The target was a DUF1851 domain-containing protein from Pseudomonadota, and the sequence shown may be one domain of it.

Target sequence: MPATWKQLSFIPSSAALQCLREGWSWLIPESLSAFMCASSGDVFLEAEDQSIHWLDTGQGRLTRVAESREEFLSALREDNGAEWLLAPVIDQLLDSGKSLAPDQCFAYKVMPILGGTYTVDNMVPMSASKWYGFSGYVHSQIKDLPDGAHISFTIGEV
Starting design, a 64-residue minibinder: MKDSLFEFKITSKGKALTLSLSKRTLLQLMQKALFSLHEKGSNRSVVRFNKDGDEYELELEFRA

The predicted pose of the binder on its target:
Amino acid sequence: MPATWKQLSFIPSSAALQCLREGWSWLIPESLSAFMCASSGDVFLEAEDQSIHWLDTGQGRLTRVAESREEFLSALREDNGAEWLLAPVIDQLLDSGKSLAPDQCFAYKVMPILGGTYTVDNMVPMSASKWYGFSGYVHSQIKDLPDGAHISFTIGEV
Amino acid sequence: MKDSLFEFKITSKGKALTLSLSKRTLLQLMQKALFSLHEKGSNRSVVRFNKDGDEYELELEFRA
Repeated sequence: MPATWKQLSFIPSSAALQCLREGWSWLIPESLSAFMCASSGDVFLEAEDQSIHWLDTGQGRLTRVAESREEFLSALREDNGAEWLLAPVIDQLLDSGKSLAPDQCFAYKVMPILGGTYTVDNMVPMSASKWYGFSGYVHSQIKDLPDGAHISFTIGEV
Repeated sequence: MKDSLFEFKITSKGKALTLSLSKRTLLQLMQKALFSLHEKGSNRSVVRFNKDGDEYELELEFRA
């Protein structure tokens, strides 16, 4: 059976929201507020001008996707959450016997930026706090690096 | 100070003073560390790896 709208998003804990804010502070303006936390690990935020922005935690991108909640929700219904909420993939994950505990989202074993696929074999339940914090941290470290880049480390503590 | 929810560091048992990793390799190691941390239910994990004949450890810490 297809995933219900309740299965495509969750209500995060305040701790998870804090991890989202702290981990992604380099990308998400303070004026944006999370209003939908997807089971896929992505987050949708609303700006003061009512525009809706998609935080793609797998790719490390923030994209304006609608001019209002009404427009966003209308577009979401048109494809039954397929693009923005990964509804078909969430269906498959749940059908395979995976489930999300409170304050969990699905996270990638191999991030999409590394070629990871949006498939059951590549997605597992994880604490939203850990995923939001980790994805934000990782993308902040590599945001200015081209794909072929090498990073030099001084061995030991920084 | 505390300006990040995650912190990682790389150490070596050899005498290497620097290490060069591709973006792809670094991300793969960090993801392995995240999953180890998650599976253990811990805030800290270590992933061991080799490069150019030397052995290294990547340690990842969740600080929330």

Every structure and every outcome described here was computed by a model; none was measured in an experiment.

The first design carried one substitution, L21I, in strand 2 of the binder. It was predicted to grip the target just as firmly as the parent, the best design so far, which at this point was the starting design. Leu21 paired backbone to backbone with the target's Ile151 and rested its side chain against the target's Phe153. Ile21 did both of these things as well. Leucine and isoleucine are nonpolar and equal in size, which probably explains why so little changed. The parent stayed as it was.

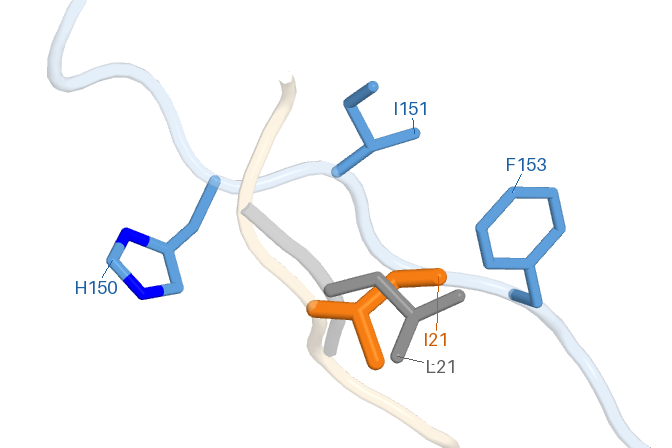
L21I, with the old side chain in gray, the new one in orange and the target's His150, Ile151 and Phe153 in blue. In every panel, a dashed line is a polar contact in that particular model; some don't hold up in repeat predictions, and the text doesn't count them.

The next design carried L34F, in helix 1 of the binder. Its predicted status was affinity improved over the parent, by a plain margin, and it became the new parent. Leu34 had sat against Met126, Trp131 and Phe134 of the target. Phe34 kept all three and added Lys130. The larger aromatic ring probably covered more of this largely nonpolar patch. There were shifts nearby as well: the binder's Gln31 lost its hydrogen bond to the backbone of the target's Tyr108, while the backbone of the binder's Phe8 gained one to Tyr137.

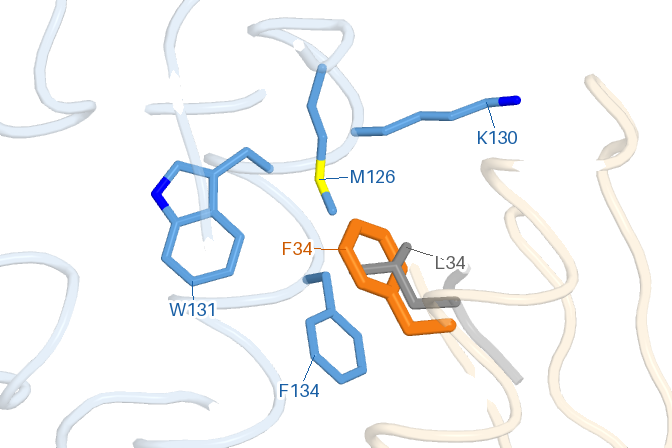
L34F beside the target's Met126, Lys130, Trp131 and Phe134.

The same position was then changed again, by F34W. The predicted affinity class was compromised, and the drop was large, so Phe34 stayed in the parent. Trp34 touched the same four target residues as Phe34 had: Met126, Lys130, Trp131 and Phe134. The losses lay nearby, where the binder's Leu37 no longer met Lys130 and its Phe62 no longer met Cys19. Tryptophan is bulkier than phenylalanine and may have been too large for this spot, although the contacts alone do not account for so large a fall.

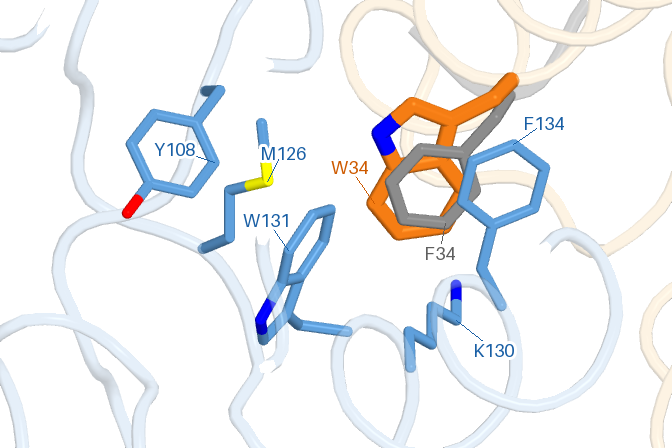
F34W beside the target's Tyr108, Met126, Lys130, Trp131 and Phe134.

I10V altered strand 1 of the binder. The predicted affinity showed no departure from the parent, which was kept. Ile10 had lain against the target's Phe153 and Ile155; Val10, shorter by one carbon, held on to Phe153 only. The binder's Leu26 picked up a contact with Ile151 in the same model. Valine is still nonpolar, and that was probably enough for this position.

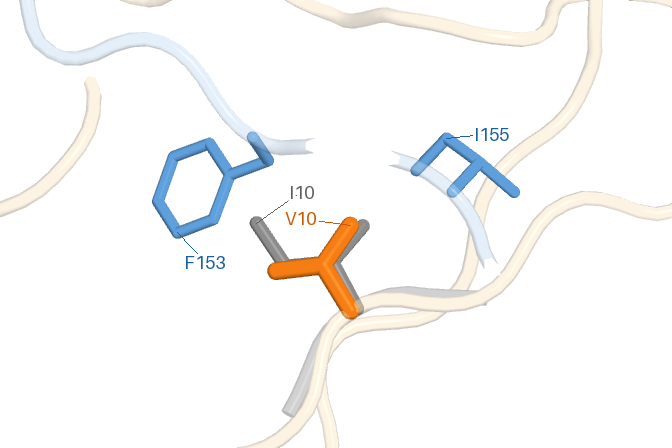
I10V beside the target's Phe153 and Ile155.

R24A fell in helix 1 of the binder. It was predicted to grip the target less firmly than the parent, by a plain margin, and was not carried forward. The side chain of Arg24 had made a hydrogen bond to the backbone of the target's Leu114 and had also lain against that residue. Ala24 made no hydrogen bond there and was left with only a slight contact. Because this was a single substitution, the fall can be traced to position 24, and the likeliest reason is the loss of that hydrogen bond, which alanine's small nonpolar side chain cannot make.

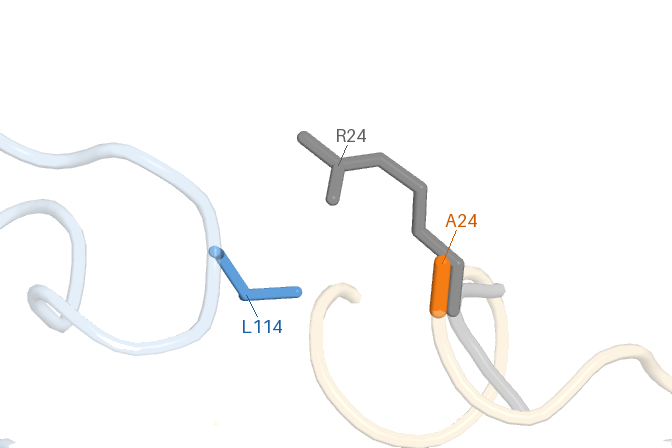
R24A beside the target's Leu114.

K2R changed a loop residue near the start of the binder. Its predicted status was affinity retained from the parent, which remained in place. Lys2 had no settled contact with the target in the parent, whereas Arg2 formed a salt bridge with the target's Glu22. The charges match well, positive against negative, yet no gain was predicted. A salt bridge at the edge of an interface may add little, since both charged groups are also well served by water.

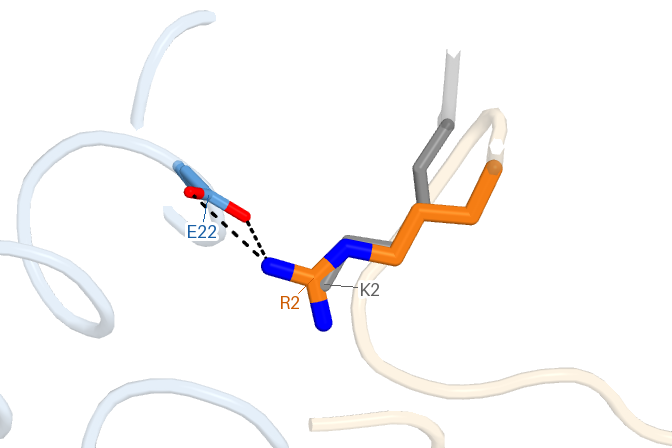
K2R beside the target's Glu22.

The next design combined S12E, in strand 1 of the binder, with M30L, in helix 1. The predicted affinity class was compromised, plainly so, and the parent was kept. Position 12 touched the target's Ile155 only lightly, both as serine and as glutamate. At position 30, Met30 had rested against Phe134 and Tyr137 of the target, while Leu30 kept Phe134 but exchanged Tyr137 for Val138. M30L made the more visible change, but the two substitutions came together and the fall cannot be assigned to either.

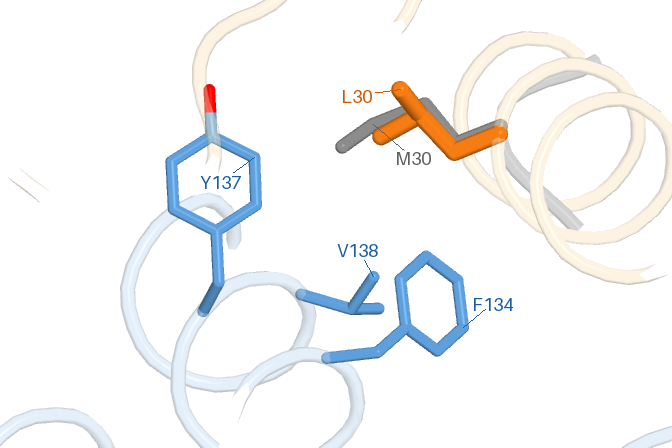
M30L beside the target's Phe134, Tyr137 and Val138.

L19I, in strand 2 of the binder, was paired with F62G, in strand 4. The predicted affinity showed a large decline from the parent, and neither substitution was kept. Ile19 preserved the backbone pairing with the target's Phe153 and the contact with Ile155, and it added side-chain contact with Phe153. Phe62 had touched Cys19 and Lys130 of the target; Gly62, with no side chain to offer, touched neither. That makes F62G the more likely source of the loss, though this design did not separate the two.

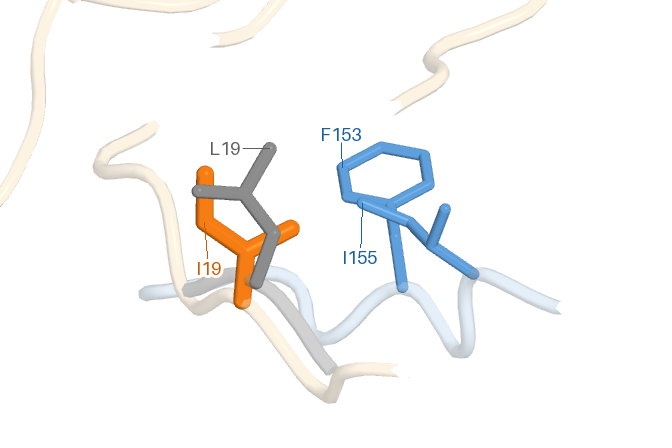
L19I beside the target's Phe153 and Ile155.

S42E changed a loop residue of the binder. It was predicted to grip the target just as firmly as the parent, which stayed. The backbone of Ser42 made a hydrogen bond to the target's Lys130, and the backbone of Glu42 made it too. Since the bond did not depend on the side chain, it could survive the substitution. Glutamate's negative charge formed no salt bridge with Lys130 in the model.

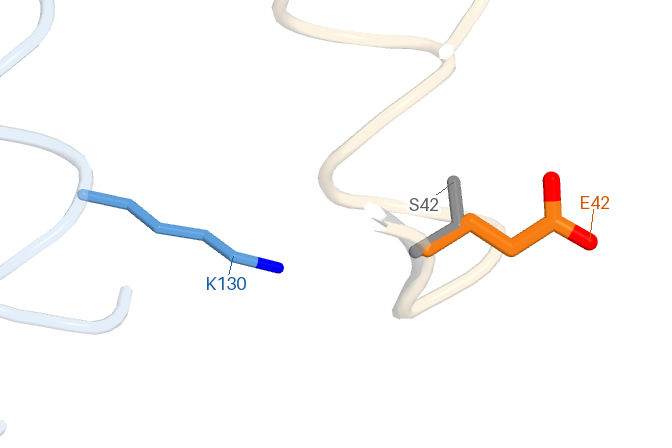
S42E beside the target's Lys130.

E7R, in strand 1 of the binder, came together with K15G, in a loop. The predicted status was affinity retained from the parent, and the parent was not replaced. Glu7 had only a light contact with the target's Tyr137, and Arg7 had the same. Position 15 met nothing on the target before or after. Residues this lightly involved can probably change charge or size at little cost.

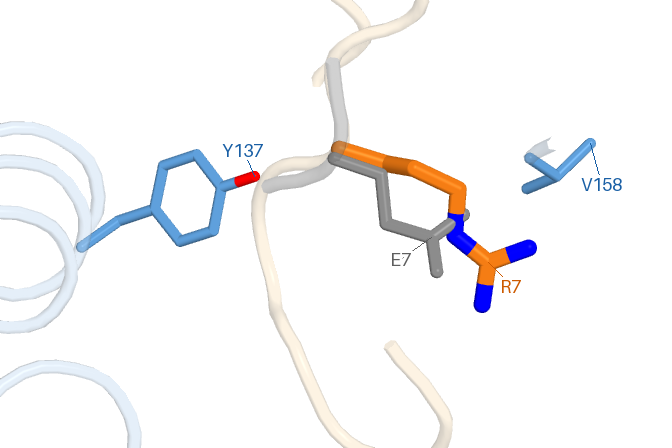
E7R beside the target's Tyr137 and Val158.

E7K took up position 7 again, this time alone. The predicted affinity class was unaltered, and the parent stayed. Lys7, like Glu7, met the target's Tyr137 only lightly. Negative and positive side chains were thus predicted to serve equally well here, probably because no charged partner on the target was in contact with them.

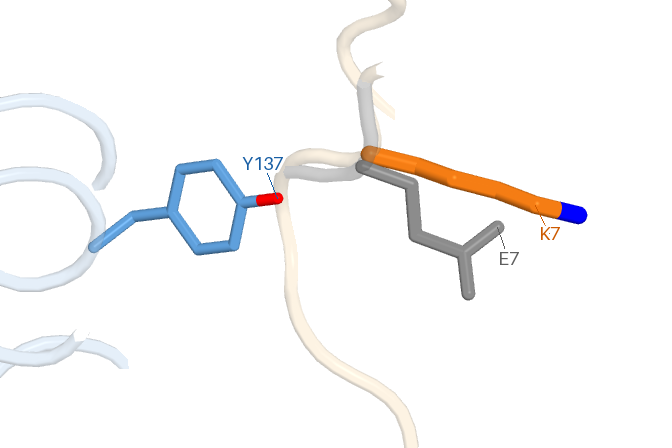
E7K beside the target's Tyr137.

L19V, in strand 2 of the binder, was combined with M30L, in helix 1. The predicted affinity showed a plain decline from the parent, which was kept. Val19 retained the backbone pairing with the target's Phe153 and the contact with Ile155. Leu30 again held Phe134 and exchanged Tyr137 for Val138. Elsewhere, the binder's Ser4 lost Tyr137 and the backbone of Ser42 lost its hydrogen bond to Lys130. M30L had now appeared in two weaker designs, each time with a different companion, which raises suspicion without proving the point.

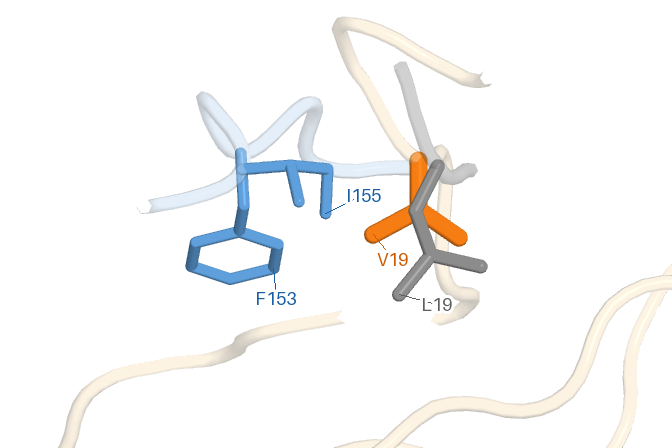
L19V beside the target's Phe153 and Ile155.

K2M, in the loop near the start of the binder, was joined to L21Y, in strand 2. The design was predicted to grip the target far less firmly than the parent, and it was set aside. Position 2 had no settled contact with the target either as lysine or as methionine. Tyr21 kept the backbone pairing with Ile151 and the contact with Phe153, but nearby the binder's Leu26 lost Phe153, and the backbone of Phe8 lost its hydrogen bond to Tyr137. Tyrosine's greater bulk may have disturbed these neighbors, but the pair was not tested apart.

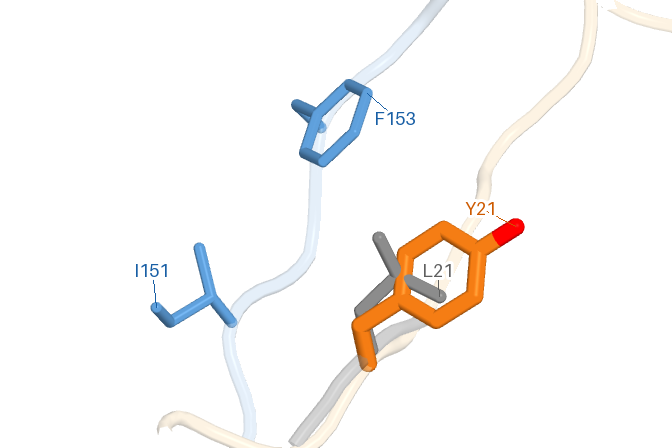
L21Y beside the target's Ile151 and Phe153.

L27V altered helix 1 of the binder. Its predicted status was affinity retained from the parent, which stayed in place. Leu27 had touched Leu114 and Ile142 of the target; Val27 touched both, along with Ile113 and Val138. Around it, the binder's Met30 exchanged Tyr137 for Val138, and the backbone of Ser42 lost its hydrogen bond to Lys130. The gains and losses may simply have balanced, with a nonpolar side chain present in either case.

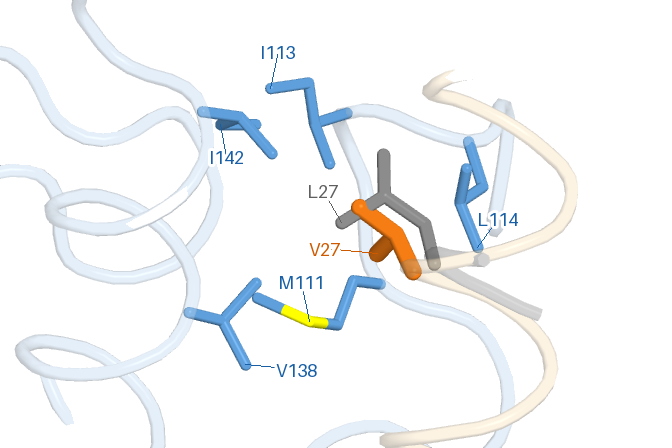
L27V beside the target's Met111, Ile113, Leu114, Val138 and Ile142.

L26F also lay in helix 1 of the binder. The predicted affinity class was improved, by a plain margin, and this design became the new parent. Leu26 had met only Phe153 of the target. Phe26 kept that contact and reached Gln141, Ile142 and Ile151 as well. The larger aromatic side chain probably buried more nonpolar surface. The binder's Phe62 lost its contact with Cys19 in this model, so that contact was evidently not essential to a better prediction.

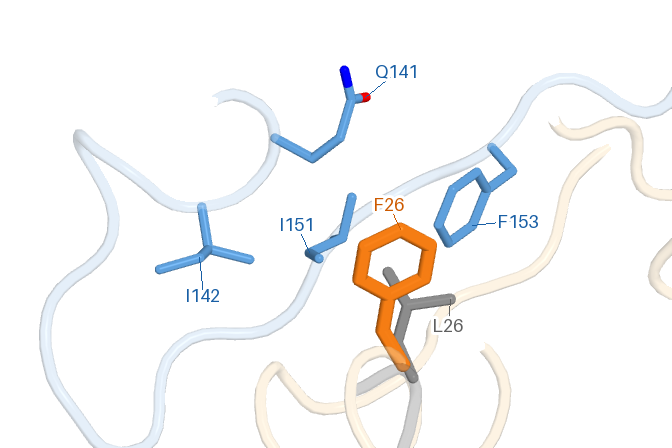
L26F beside the target's Gln141, Ile142, Ile151 and Phe153.

L21I, in strand 2 of the binder, returned alongside Q31N, in helix 1. The predicted affinity showed a plain improvement over the parent, and the design replaced it. Ile21 again kept the backbone pairing with Ile151 and the contact with Phe153. The side chain of Gln31 had made a hydrogen bond to the backbone of the target's Met111; that of Asn31 bonded to the backbone of both Lys109 and Met111, and still lay against Val110, Met111 and Leu114. The added hydrogen bond is a plausible reason for the gain. L21I alone had been neutral in the starting design, which points toward Q31N, but Q31N was never tried by itself.

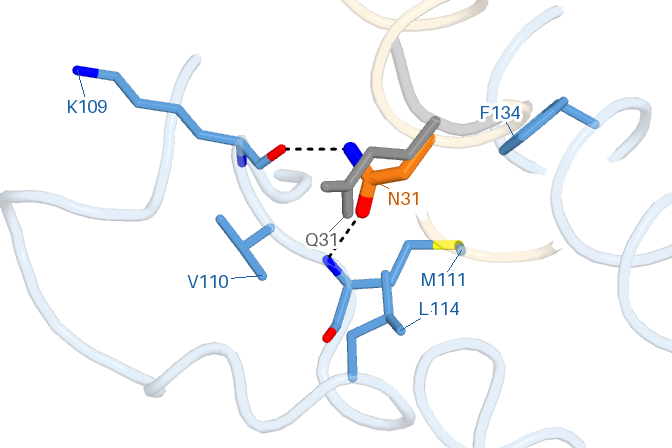
Q31N beside the target's Lys109, Val110, Met111, Leu114 and Phe134.

That design was the best overall. It differed from the starting design by L21I, L26F, Q31N and L34F, and its affinity was predicted to be far better.

Final design: MKDSLFEFKITSKGKALTLSISKRTFLQLMNKAFFSLHEKGSNRSVVRFNKDGDEYELELEFRA

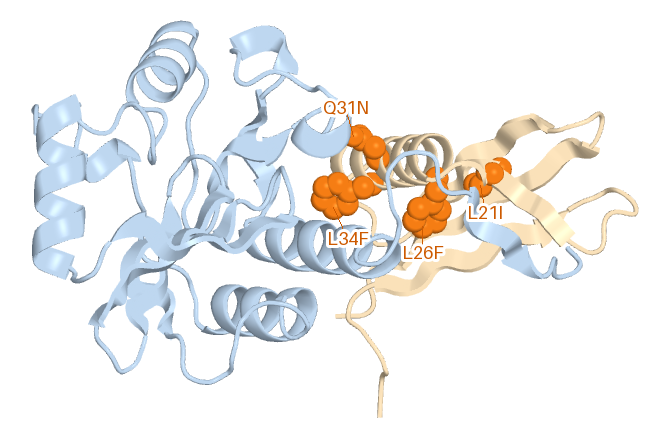
The whole final complex, with the target in pale blue, the binder in pale orange and the side chains that differ from the starting design as orange spheres.

Taken together, the predictions favor a binder that lays a nonpolar helix and strand against this target and adds a few well-placed polar side chains. In helix 1, position 34 faces Met126, Lys130, Trp131 and Phe134 and favors phenylalanine: leucine was predicted to be weaker, and tryptophan much weaker. Position 26 also favors phenylalanine, which reaches Gln141, Ile142, Ile151 and Phe153. Position 27 needs a nonpolar side chain, and leucine and valine were predicted to serve equally well.

Polar side chains matter where they can bond to the target's exposed backbone. Arginine at position 24 does this at Leu114, and alanine there was predicted to cost affinity. Asparagine at position 31 does it at Lys109 and Met111, and probably helps, though it was only tested together with L21I. Lys23, which forms a salt bridge with Asp147 and a side-chain hydrogen bond to the backbone of Leu145, looks worth keeping, but it was never varied.

In strand 2, positions 19 and 21 pair with the target's backbone at Phe153 and Ile151. Leucine and isoleucine both suit position 21; tyrosine is best avoided, with the caution that it was tried only alongside K2M. Nonpolar side chains also suit position 10, where isoleucine and valine were predicted to be equal.

Some warnings are less certain. Removing the aromatic side chain at position 62 and replacing Met30 with leucine both appeared only in weaker designs, but always with a second substitution. Positions 2, 7 and 42 tolerated changes of side chain when altered singly, so they offer freedom but little expected gain. The salt bridge from position 2 to Glu22 shows why: a new contact is not the same as a better predicted binder.